Engineer: The target is a gamma-glutamylcyclotransferase AIG2-like domain-containing protein from Paenibacillaceae: MIRAVHVFVYGSLLPGECNHGIAAPWVLDARPGEVRGRLVDCGAWPALVRGEDALAGRVRGMWLTVRPEALAALDELEDFIGPESPNEYERIWVRDASGQPLEGWAYVWPDARGLPYMTETYWPDRQNKR

The starting antibody Fv, numbered sequentially along each chain, is: VH: QVQLQESGPGLVKPSETLSLTCTVSGFSINILNYHWVRQAPGKGLEWLGVIQNTVKAEYNTPFTSRLTISVDTSKNQFSLKLSSVTAADTAVYYCARQRGRALYHWGQGTLVTVSS VL: EIVLTQSPDFQSVTPKEKVTITCRASQSVGLALHWYQQKPDQSPKLLIKHASTLESGIPSRFSGSGSGTDFTLTINSLEAEDAATYYCQQYNGLPYTFGQGTKLEIK

The two are predicted to dock like this:
Amino acid sequence: MIRAVHVFVYGSLLPGECNHGIAAPWVLDARPGEVRGRLVDCGAWPALVRGEDALAGRVRGMWLTVRPEALAALDELEDFIGPESPNEYERIWVRDASGQPLEGWAYVWPDARGLPYMTETYWPDRQNKR
Amino acid sequence: QVQLQESGPGLVKPSETLSLTCTVSGFSINILNYHWVRQAPGKGLEWLGVIQNTVKAEYNTPFTSRLTISVDTSKNQFSLKLSSVTAADTAVYYCARQRGRALYHWGQGTLVTVSS
Amino acid sequence: EIVLTQSPDFQSVTPKEKVTITCRASQSVGLALHWYQQKPDQSPKLLIKHASTLESGIPSRFSGSGSGTDFTLTINSLEAEDAATYYCQQYNGLPYTFGQGTKLEIK
Repeated sequence: MIRAVHVFVYGSLLPGECNHGIAAPWVLDARPGEVRGRLVDCGAWPALVRGEDALAGRVRGMWLTVRPEALAALDELEDFIGPESPNEYERIWVRDASGQPLEGWAYVWPDARGLPYMTETYWPDRQNKR
Repeated sequence: QVQLQESGPGLVKPSETLSLTCTVSGFSINILNYHWVRQAPGKGLEWLGVIQNTVKAEYNTPFTSRLTISVDTSKNQFSLKLSSVTAADTAVYYCARQRGRALYHWGQGTLVTVSS
Repeated sequence: EIVLTQSPDFQSVTPKEKVTITCRASQSVGLALHWYQQKPDQSPKLLIKHASTLESGIPSRFSGSGSGTDFTLTINSLEAEDAATYYCQQYNGLPYTFGQGTKLEIK
């Protein structure tokens, strides 16, 4: 039995995006999905916000099934040090919102940090406005 | 503790290839992004490029035809080759390790002089 | 390419003064801006990440603010050890770019 965890990715870690290669050596499977929340645009990357004012929204992304070793690399990328630490992103457990029986890790912000929410619900669609 | 150290010749003749190696200790080079940055004497910092997760290199625009960044995972090293150098390439060269989206760990820098 | 322009290029300051350094981007970079300090003959050191987040171990007299195109680094009570060159750096898009630097000297 291969040990695996699920990680929801929605920005630079998506297949075809600039940081996917950080996870790729450990990826066993990838499936489309979505989670509750909204995106903010941080420039070259997004943040998924899951605070009270954002939970009505839905964000499209991919569920990556990865070997657990991938988490060390992803924590480094997202600057997640650990629980109750000064993290850039918080790694939390989330459930799929599209009716799939999937749940796992995601890197999120607890609030929008004063930034406006994006209208796009899928990070790659931001480029179609150019 | 993560440490980075640049190594290579300090003097390179014009038109030749500048070659530097960065040795990483305290962390595996297989994880994260690794960068080269240079600084001409008395000038500011100039980003040269990055090797992402040992697989994909991206270069600053003026250097796309002359710069190669490569990795040797067995030695925990990454390298810079800059071809066809001129005196304008005289600089202190730094390697740096990314954590999150910032360059957290820097080597001490090595001066490379391009002179005939 | 995103050009970052710092102001001033150089400032001679006395200890305990408040110092403000600005960085203006040629296009919006959101929060994708870091500040580095470089002391003479040393490698750059990360001070502030993501426009306003103070790096661990950096004294609280340093602060950063701004978003989009206009950013500020503030030193609220300058100490002699703060004599250095300060660089902003954007990471909103490739190529990553640095500002030209702001050199602070103690008077």

Analyst: All structures and outcomes here come from comparing computed predictions, not from measurements.

Engineer: Heavy Leu32 rests against target Glu76, and light Gly30 grazes target Cys42. Would heavy Leu32Met + light Gly30Lys make the binder better?

Analyst: Probably, yes, so this variant becomes the parent for further substitutions. The methionine settles against target Leu77, while the lysine reaches target Asp41, Cys42 and Leu115. The added packing may help, though neither substitution can be credited alone.

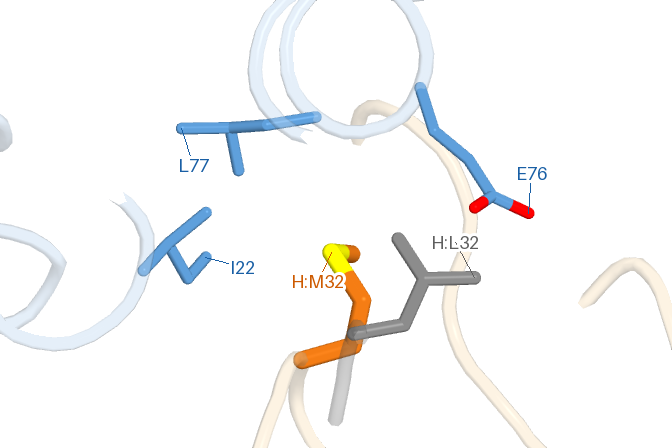
Heavy Leu32Met, with the old side chain gray, the new one orange, and target Ile22, Glu76 and Leu77 blue. Here and below, any dashes link polar atoms that lie close in one sampled model; only those that persist from model to model count as bonds in the text.

Engineer: Heavy Ile31 lies against target Trp26, and heavy Gln52 has no steady contact. Gain, loss or no change from heavy Ile31Thr + heavy Gln52Tyr?

Analyst: A predicted gain, and both carry forward. The threonine only brushes target Ile22 and Ala73, but the tyrosine meets target Cys18. Heavy Asn33 gains a hydrogen bond to target Asn19, and heavy Asn53 reaches target Gly21. That closer fit may outweigh heavy Arg99's lost salt bridge to target Glu76.

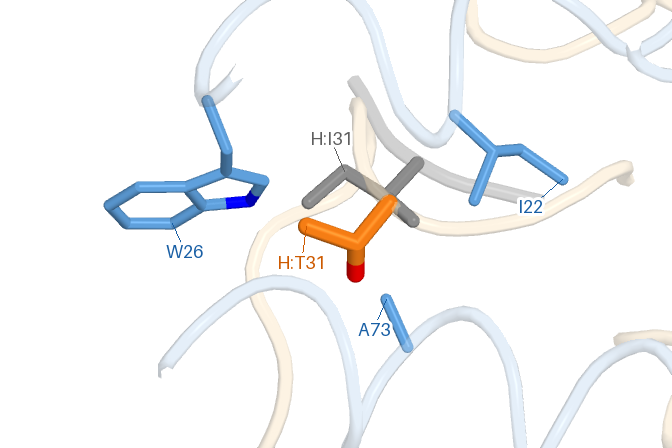
Heavy Ile31Thr beside target Ile22, Trp26 and Ala73.

Engineer: Heavy Asn53 hydrogen-bonds to the target's Cys18 backbone and touches its Gly21 and Ile22. Light Lys30 contacts target Leu115 and salt-bridges target Asp41. Does binding get worse or better with heavy Asn53Tyr + light Lys30Ser?

Analyst: Worse, the prediction says. The tyrosine keeps the packing but drops the hydrogen bond. The serine retains a bond to the target's Asp41 backbone but cannot form the salt bridge. Either loss could matter.

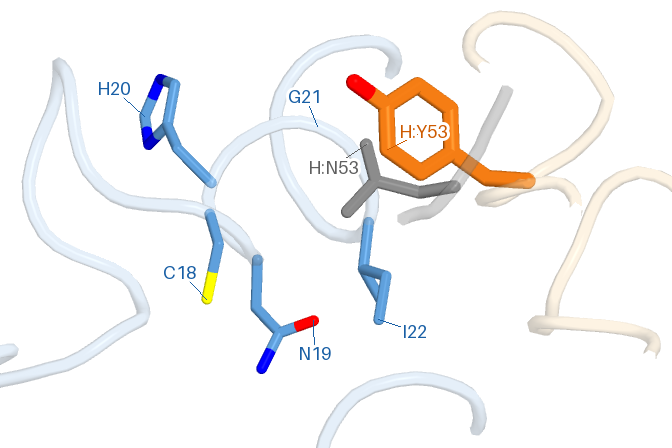
Heavy Asn53Tyr beside target Cys18, Gly21 and Ile22.

Engineer: Heavy Asn53 bonds to target Cys18, while light Ala32 hardly reaches target Cys42. Does heavy Asn53Leu + light Ala32Trp bind more tightly than the parent?

Analyst: No, far less tightly, as modelled. The tryptophan spreads across target Cys42, Trp45, Trp109 and Leu115, yet the leucine loses the backbone hydrogen bond and light Lys30 loses its salt bridge. Extra hydrophobic contact apparently fails to replace those polar links.

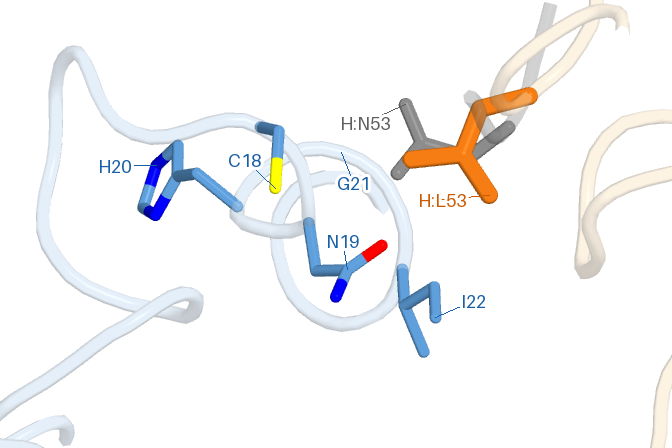
Heavy Asn53Leu near target Cys18, Asn19, Gly21 and Ile22.

Engineer: Heavy Tyr52 touches target Cys18. Heavy Arg101 lies on the target's Trp45, bonds to its Leu77 backbone and pairs with its Glu78. Would heavy Tyr52Val + heavy Arg101Ser leave binding unaffected?

Analyst: No, predicted binding drops sharply. The valine still meets target Cys18, and the serine touches target Trp45 and bonds to target Glu88. Both of arginine's polar links disappear, probably because serine lacks the reach and charge.

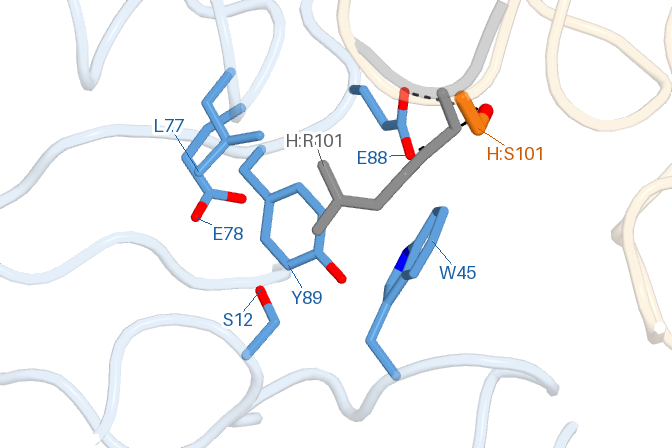
Heavy Arg101Ser among target Trp45, Leu77, Glu78 and Glu88.

Engineer: Light His50 hydrogen-bonds to target Glu88, and heavy Tyr52 leans on target Cys18. Would heavy Tyr52Ile + light His50Glu improve the binder?

Analyst: Probably not; it looks much worse. The isoleucine only skims target Cys18 and Asn19. The glutamate pairs with target Arg113 but sits near the negative target Glu88, so repulsion may compound the thinner packing.

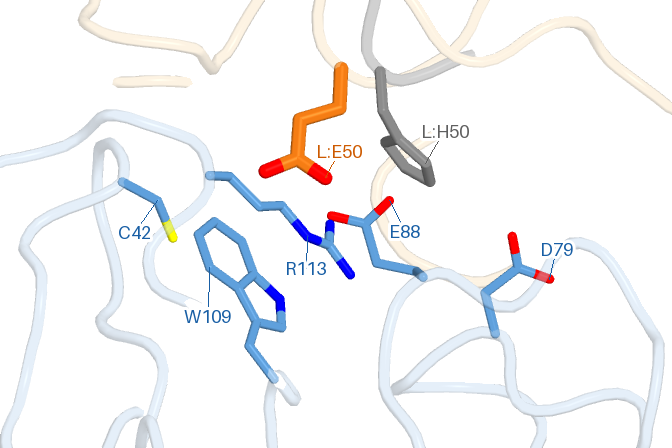
Light His50Glu with target Glu88, Trp109 and Arg113.

Engineer: Heavy Arg101 holds target Leu77 and Glu78, and light His50 holds target Glu88. Gain, loss or no change from heavy Arg101Met + light His50Lys?

Analyst: A large predicted loss. The lysine forms a salt bridge with target Glu88, but the methionine keeps only the contact with target Trp45. This suggests that a long side chain is insufficient without arginine's charged tip.

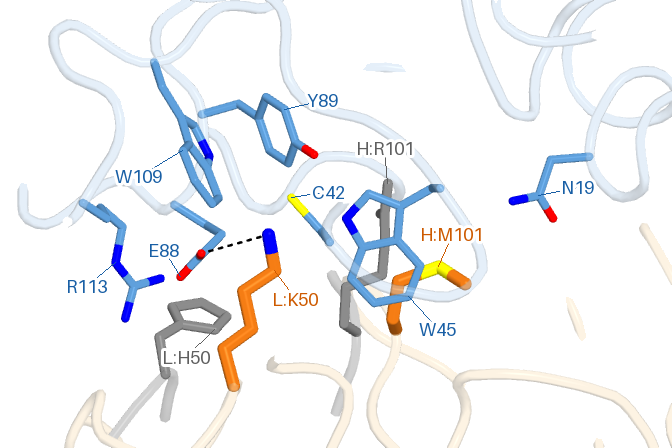
Heavy Arg101Met + light His50Lys around target Trp45, Glu88 and Trp109.

Engineer: Heavy Gly100 bonds backbone to backbone with target Glu76, and heavy Tyr52 contacts target Cys18. Is binding worse or better with heavy Tyr52Ala + heavy Gly100Lys?

Analyst: It is expected to be much worse. The variant has no reliable predicted placement, so contacts cannot explain it. Glycine may allow a close approach to the target's helix that lysine obstructs, but the tyrosine ring is gone too.

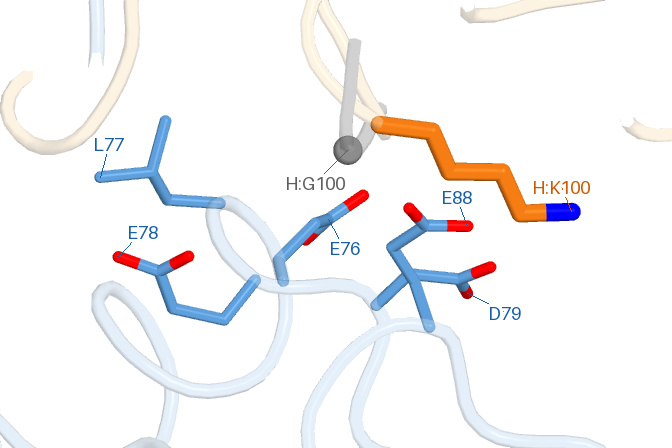
Heavy Gly100Lys with target Glu76, Leu77 and Glu78.

Engineer: Light Leu31 rests on target Arg113, and heavy Asn53 bonds to target Cys18. Does heavy Asn53Tyr + light Leu31Phe bind more tightly than the parent?

Analyst: No, computed binding is far weaker. The phenylalanine shifts to target Leu115, and the tyrosine adds target Pro25 but loses the hydrogen bond. Every replacement of heavy Asn53 shares that loss, which suggests the bond matters.

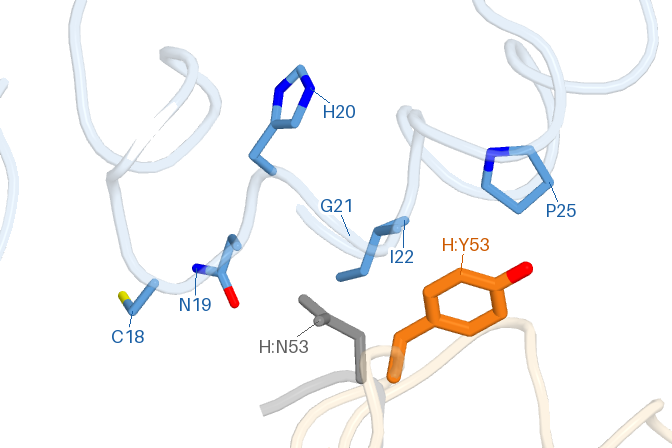
Heavy Asn53Tyr near target Cys18, Gly21, Ile22 and Pro25.

Engineer: Light Asn92 shares a backbone hydrogen bond with target Ala44, and heavy Arg101 spans target Trp45, Leu77 and Glu78. Is it true that heavy Arg101Met + light Asn92Val leaves binding unaffected?

Analyst: No, modelled binding falls steeply. The valine preserves the backbone bond and adds contact with target Gly43. The methionine again forfeits arginine's polar links, making it the likelier cause.

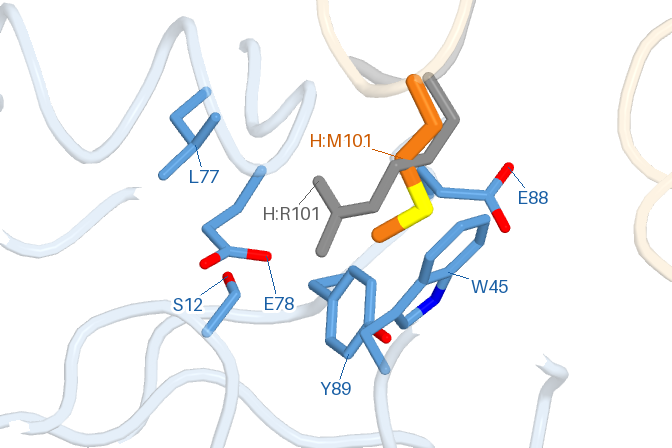
Heavy Arg101Met beside target Trp45, Leu77 and Glu78.

Engineer: Heavy Met32 nestles against target Glu76 and Leu77, and light Tyr91 against target Trp45. Would heavy Met32Arg + light Tyr91Ser make a better binder?

Analyst: Probably not; it looks far worse. The arginine gains a salt bridge to target Glu76 but leaves target Leu77, and heavy Phe27 loses its contact. The serine scarcely reaches target Trp45. The lost packing plausibly outweighs the new charge pair.

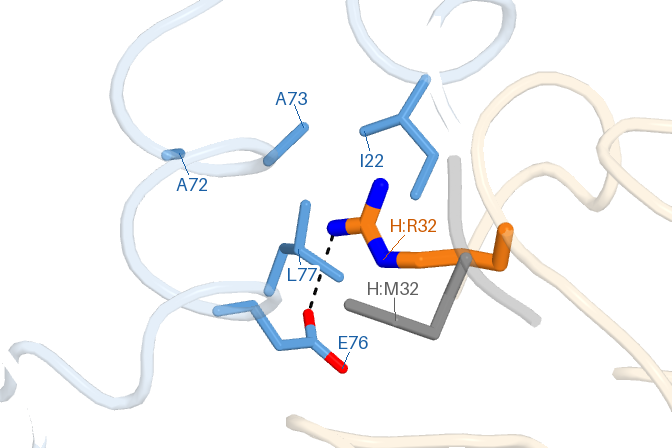
Heavy Met32Arg alongside target Ala73, Glu76 and Leu77.

Engineer: Heavy Phe27 lies against target Glu76, and heavy Thr31 brushes target Ile22 and Ala73. Gain, loss or no change from heavy Phe27Lys + heavy Thr31Trp?

Analyst: A predicted loss. The lysine pairs with target Glu76, and the tryptophan meets target Pro25 and Trp26. These contacts do not readily explain the decline, though a salt bridge may be a poor trade for aromatic packing here.

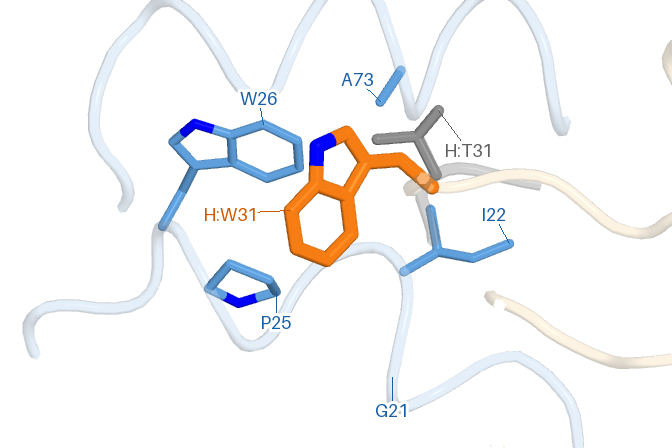
Heavy Thr31Trp near target Ile22, Pro25, Trp26 and Ala73.

Engineer: Light Asn92 meets target Ala44 through its backbone. Does binding get worse or better with light Asn92Ser alone?

Analyst: Better, by prediction, and this variant becomes the parent. The same backbone bond persists, so the contacts leave the gain unexplained. A smaller polar side chain might suit the loop better.

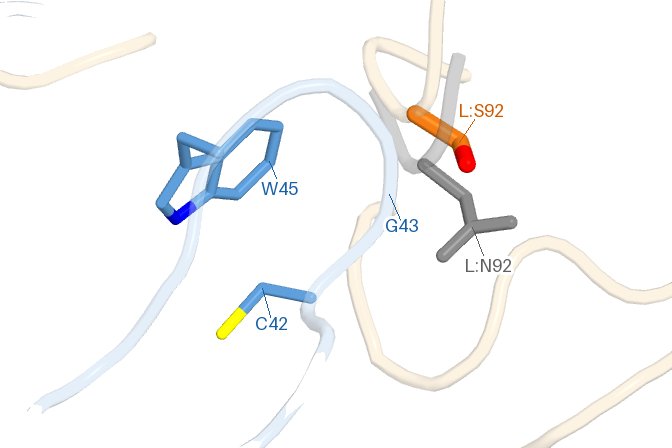
Light Asn92Ser beside target Cys42, Gly43 and Trp45.

Engineer: Heavy Arg99 presses on target Glu76, and heavy Gly100 bonds to that residue's backbone. Does heavy Arg99Phe + heavy Gly100Ile bind more tightly than the parent?

Analyst: No, predicted binding is much weaker, and the placement is too uncertain to read contacts from. Removing positive charge beside an acidic patch, or crowding the glycine position, could be responsible.

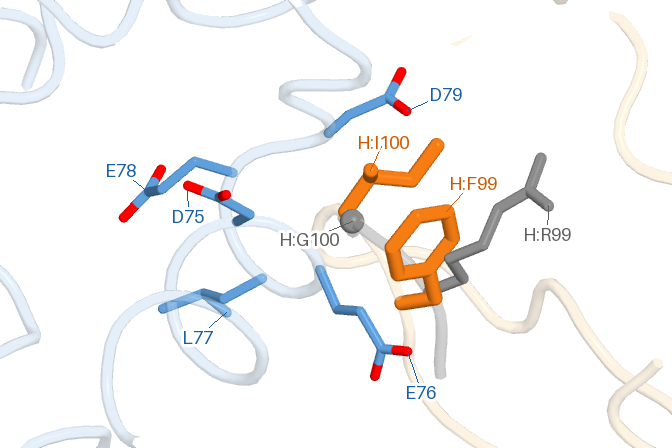
Heavy Arg99Phe + heavy Gly100Ile with target Asp75, Glu76 and Asp79.

Engineer: Heavy Tyr52 still rests on target Cys18. Would heavy Tyr52Leu leave binding unaffected?

Analyst: No, binding is expected to drop. Leucine only grazes target Cys18. This isolated substitution supports a preference for tyrosine, perhaps for its ring's shape and reach.

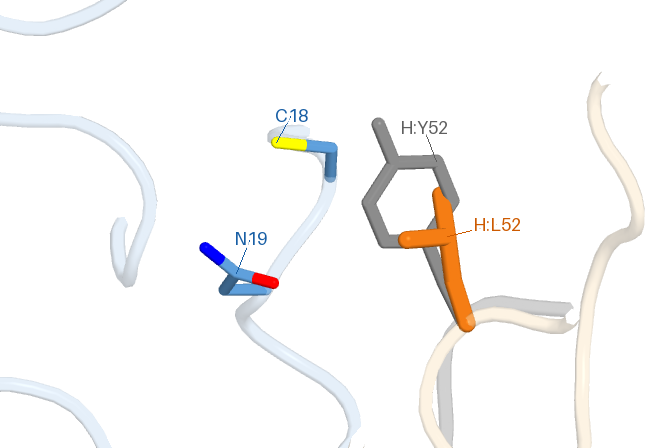
Heavy Tyr52Leu beside target Cys18 and Asn19.

Engineer: Which design is best overall?

Analyst: It carries heavy Ile31Thr + Leu32Met + Gln52Tyr and light Gly30Lys + Asn92Ser. It is predicted to be far better than the start, with a confidently modelled interface: VH: QVQLQESGPGLVKPSETLSLTCTVSGFSINTMNYHWVRQAPGKGLEWLGVIYNTVKAEYNTPFTSRLTISVDTSKNQFSLKLSSVTAADTAVYYCARQRGRALYHWGQGTLVTVSS VL: EIVLTQSPDFQSVTPKEKVTITCRASQSVKLALHWYQQKPDQSPKLLIKHASTLESGIPSRFSGSGSGTDFTLTINSLEAEDAATYYCQQYSGLPYTFGQGTKLEIK

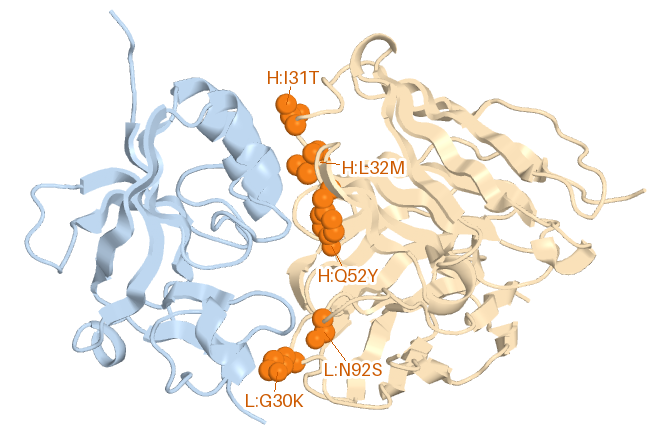
The final complex, with the target pale blue, the binder pale orange and the changed side chains as orange spheres.

Engineer: What does this target want from a binder?

Analyst: Along the target's acidic Glu76 to Asp79 stretch, the predictions favor positive charge at heavy Arg97, heavy Arg101 and light Lys49, hydrophobic packing from heavy Phe27 and Met32, and a backbone bond from heavy Gly100. The target's Cys18 loop suits aromatic heavy Tyr52 and hydrogen-bonding heavy Asn33 and Asn53. On the light chain, they favor a long, positive Lys30, aromatic Tyr91 against target Trp45, His50 beside target Glu88, and a small Ser92.

They argue against bulk at heavy Gly100, removing heavy Arg101's charge, placing an acid near target Glu88, and trading heavy Asn53's hydrogen bond for packing. Only heavy Tyr52 and light Ser92 are supported by single substitutions; the other preferences are inferred from paired substitutions or modelled contacts.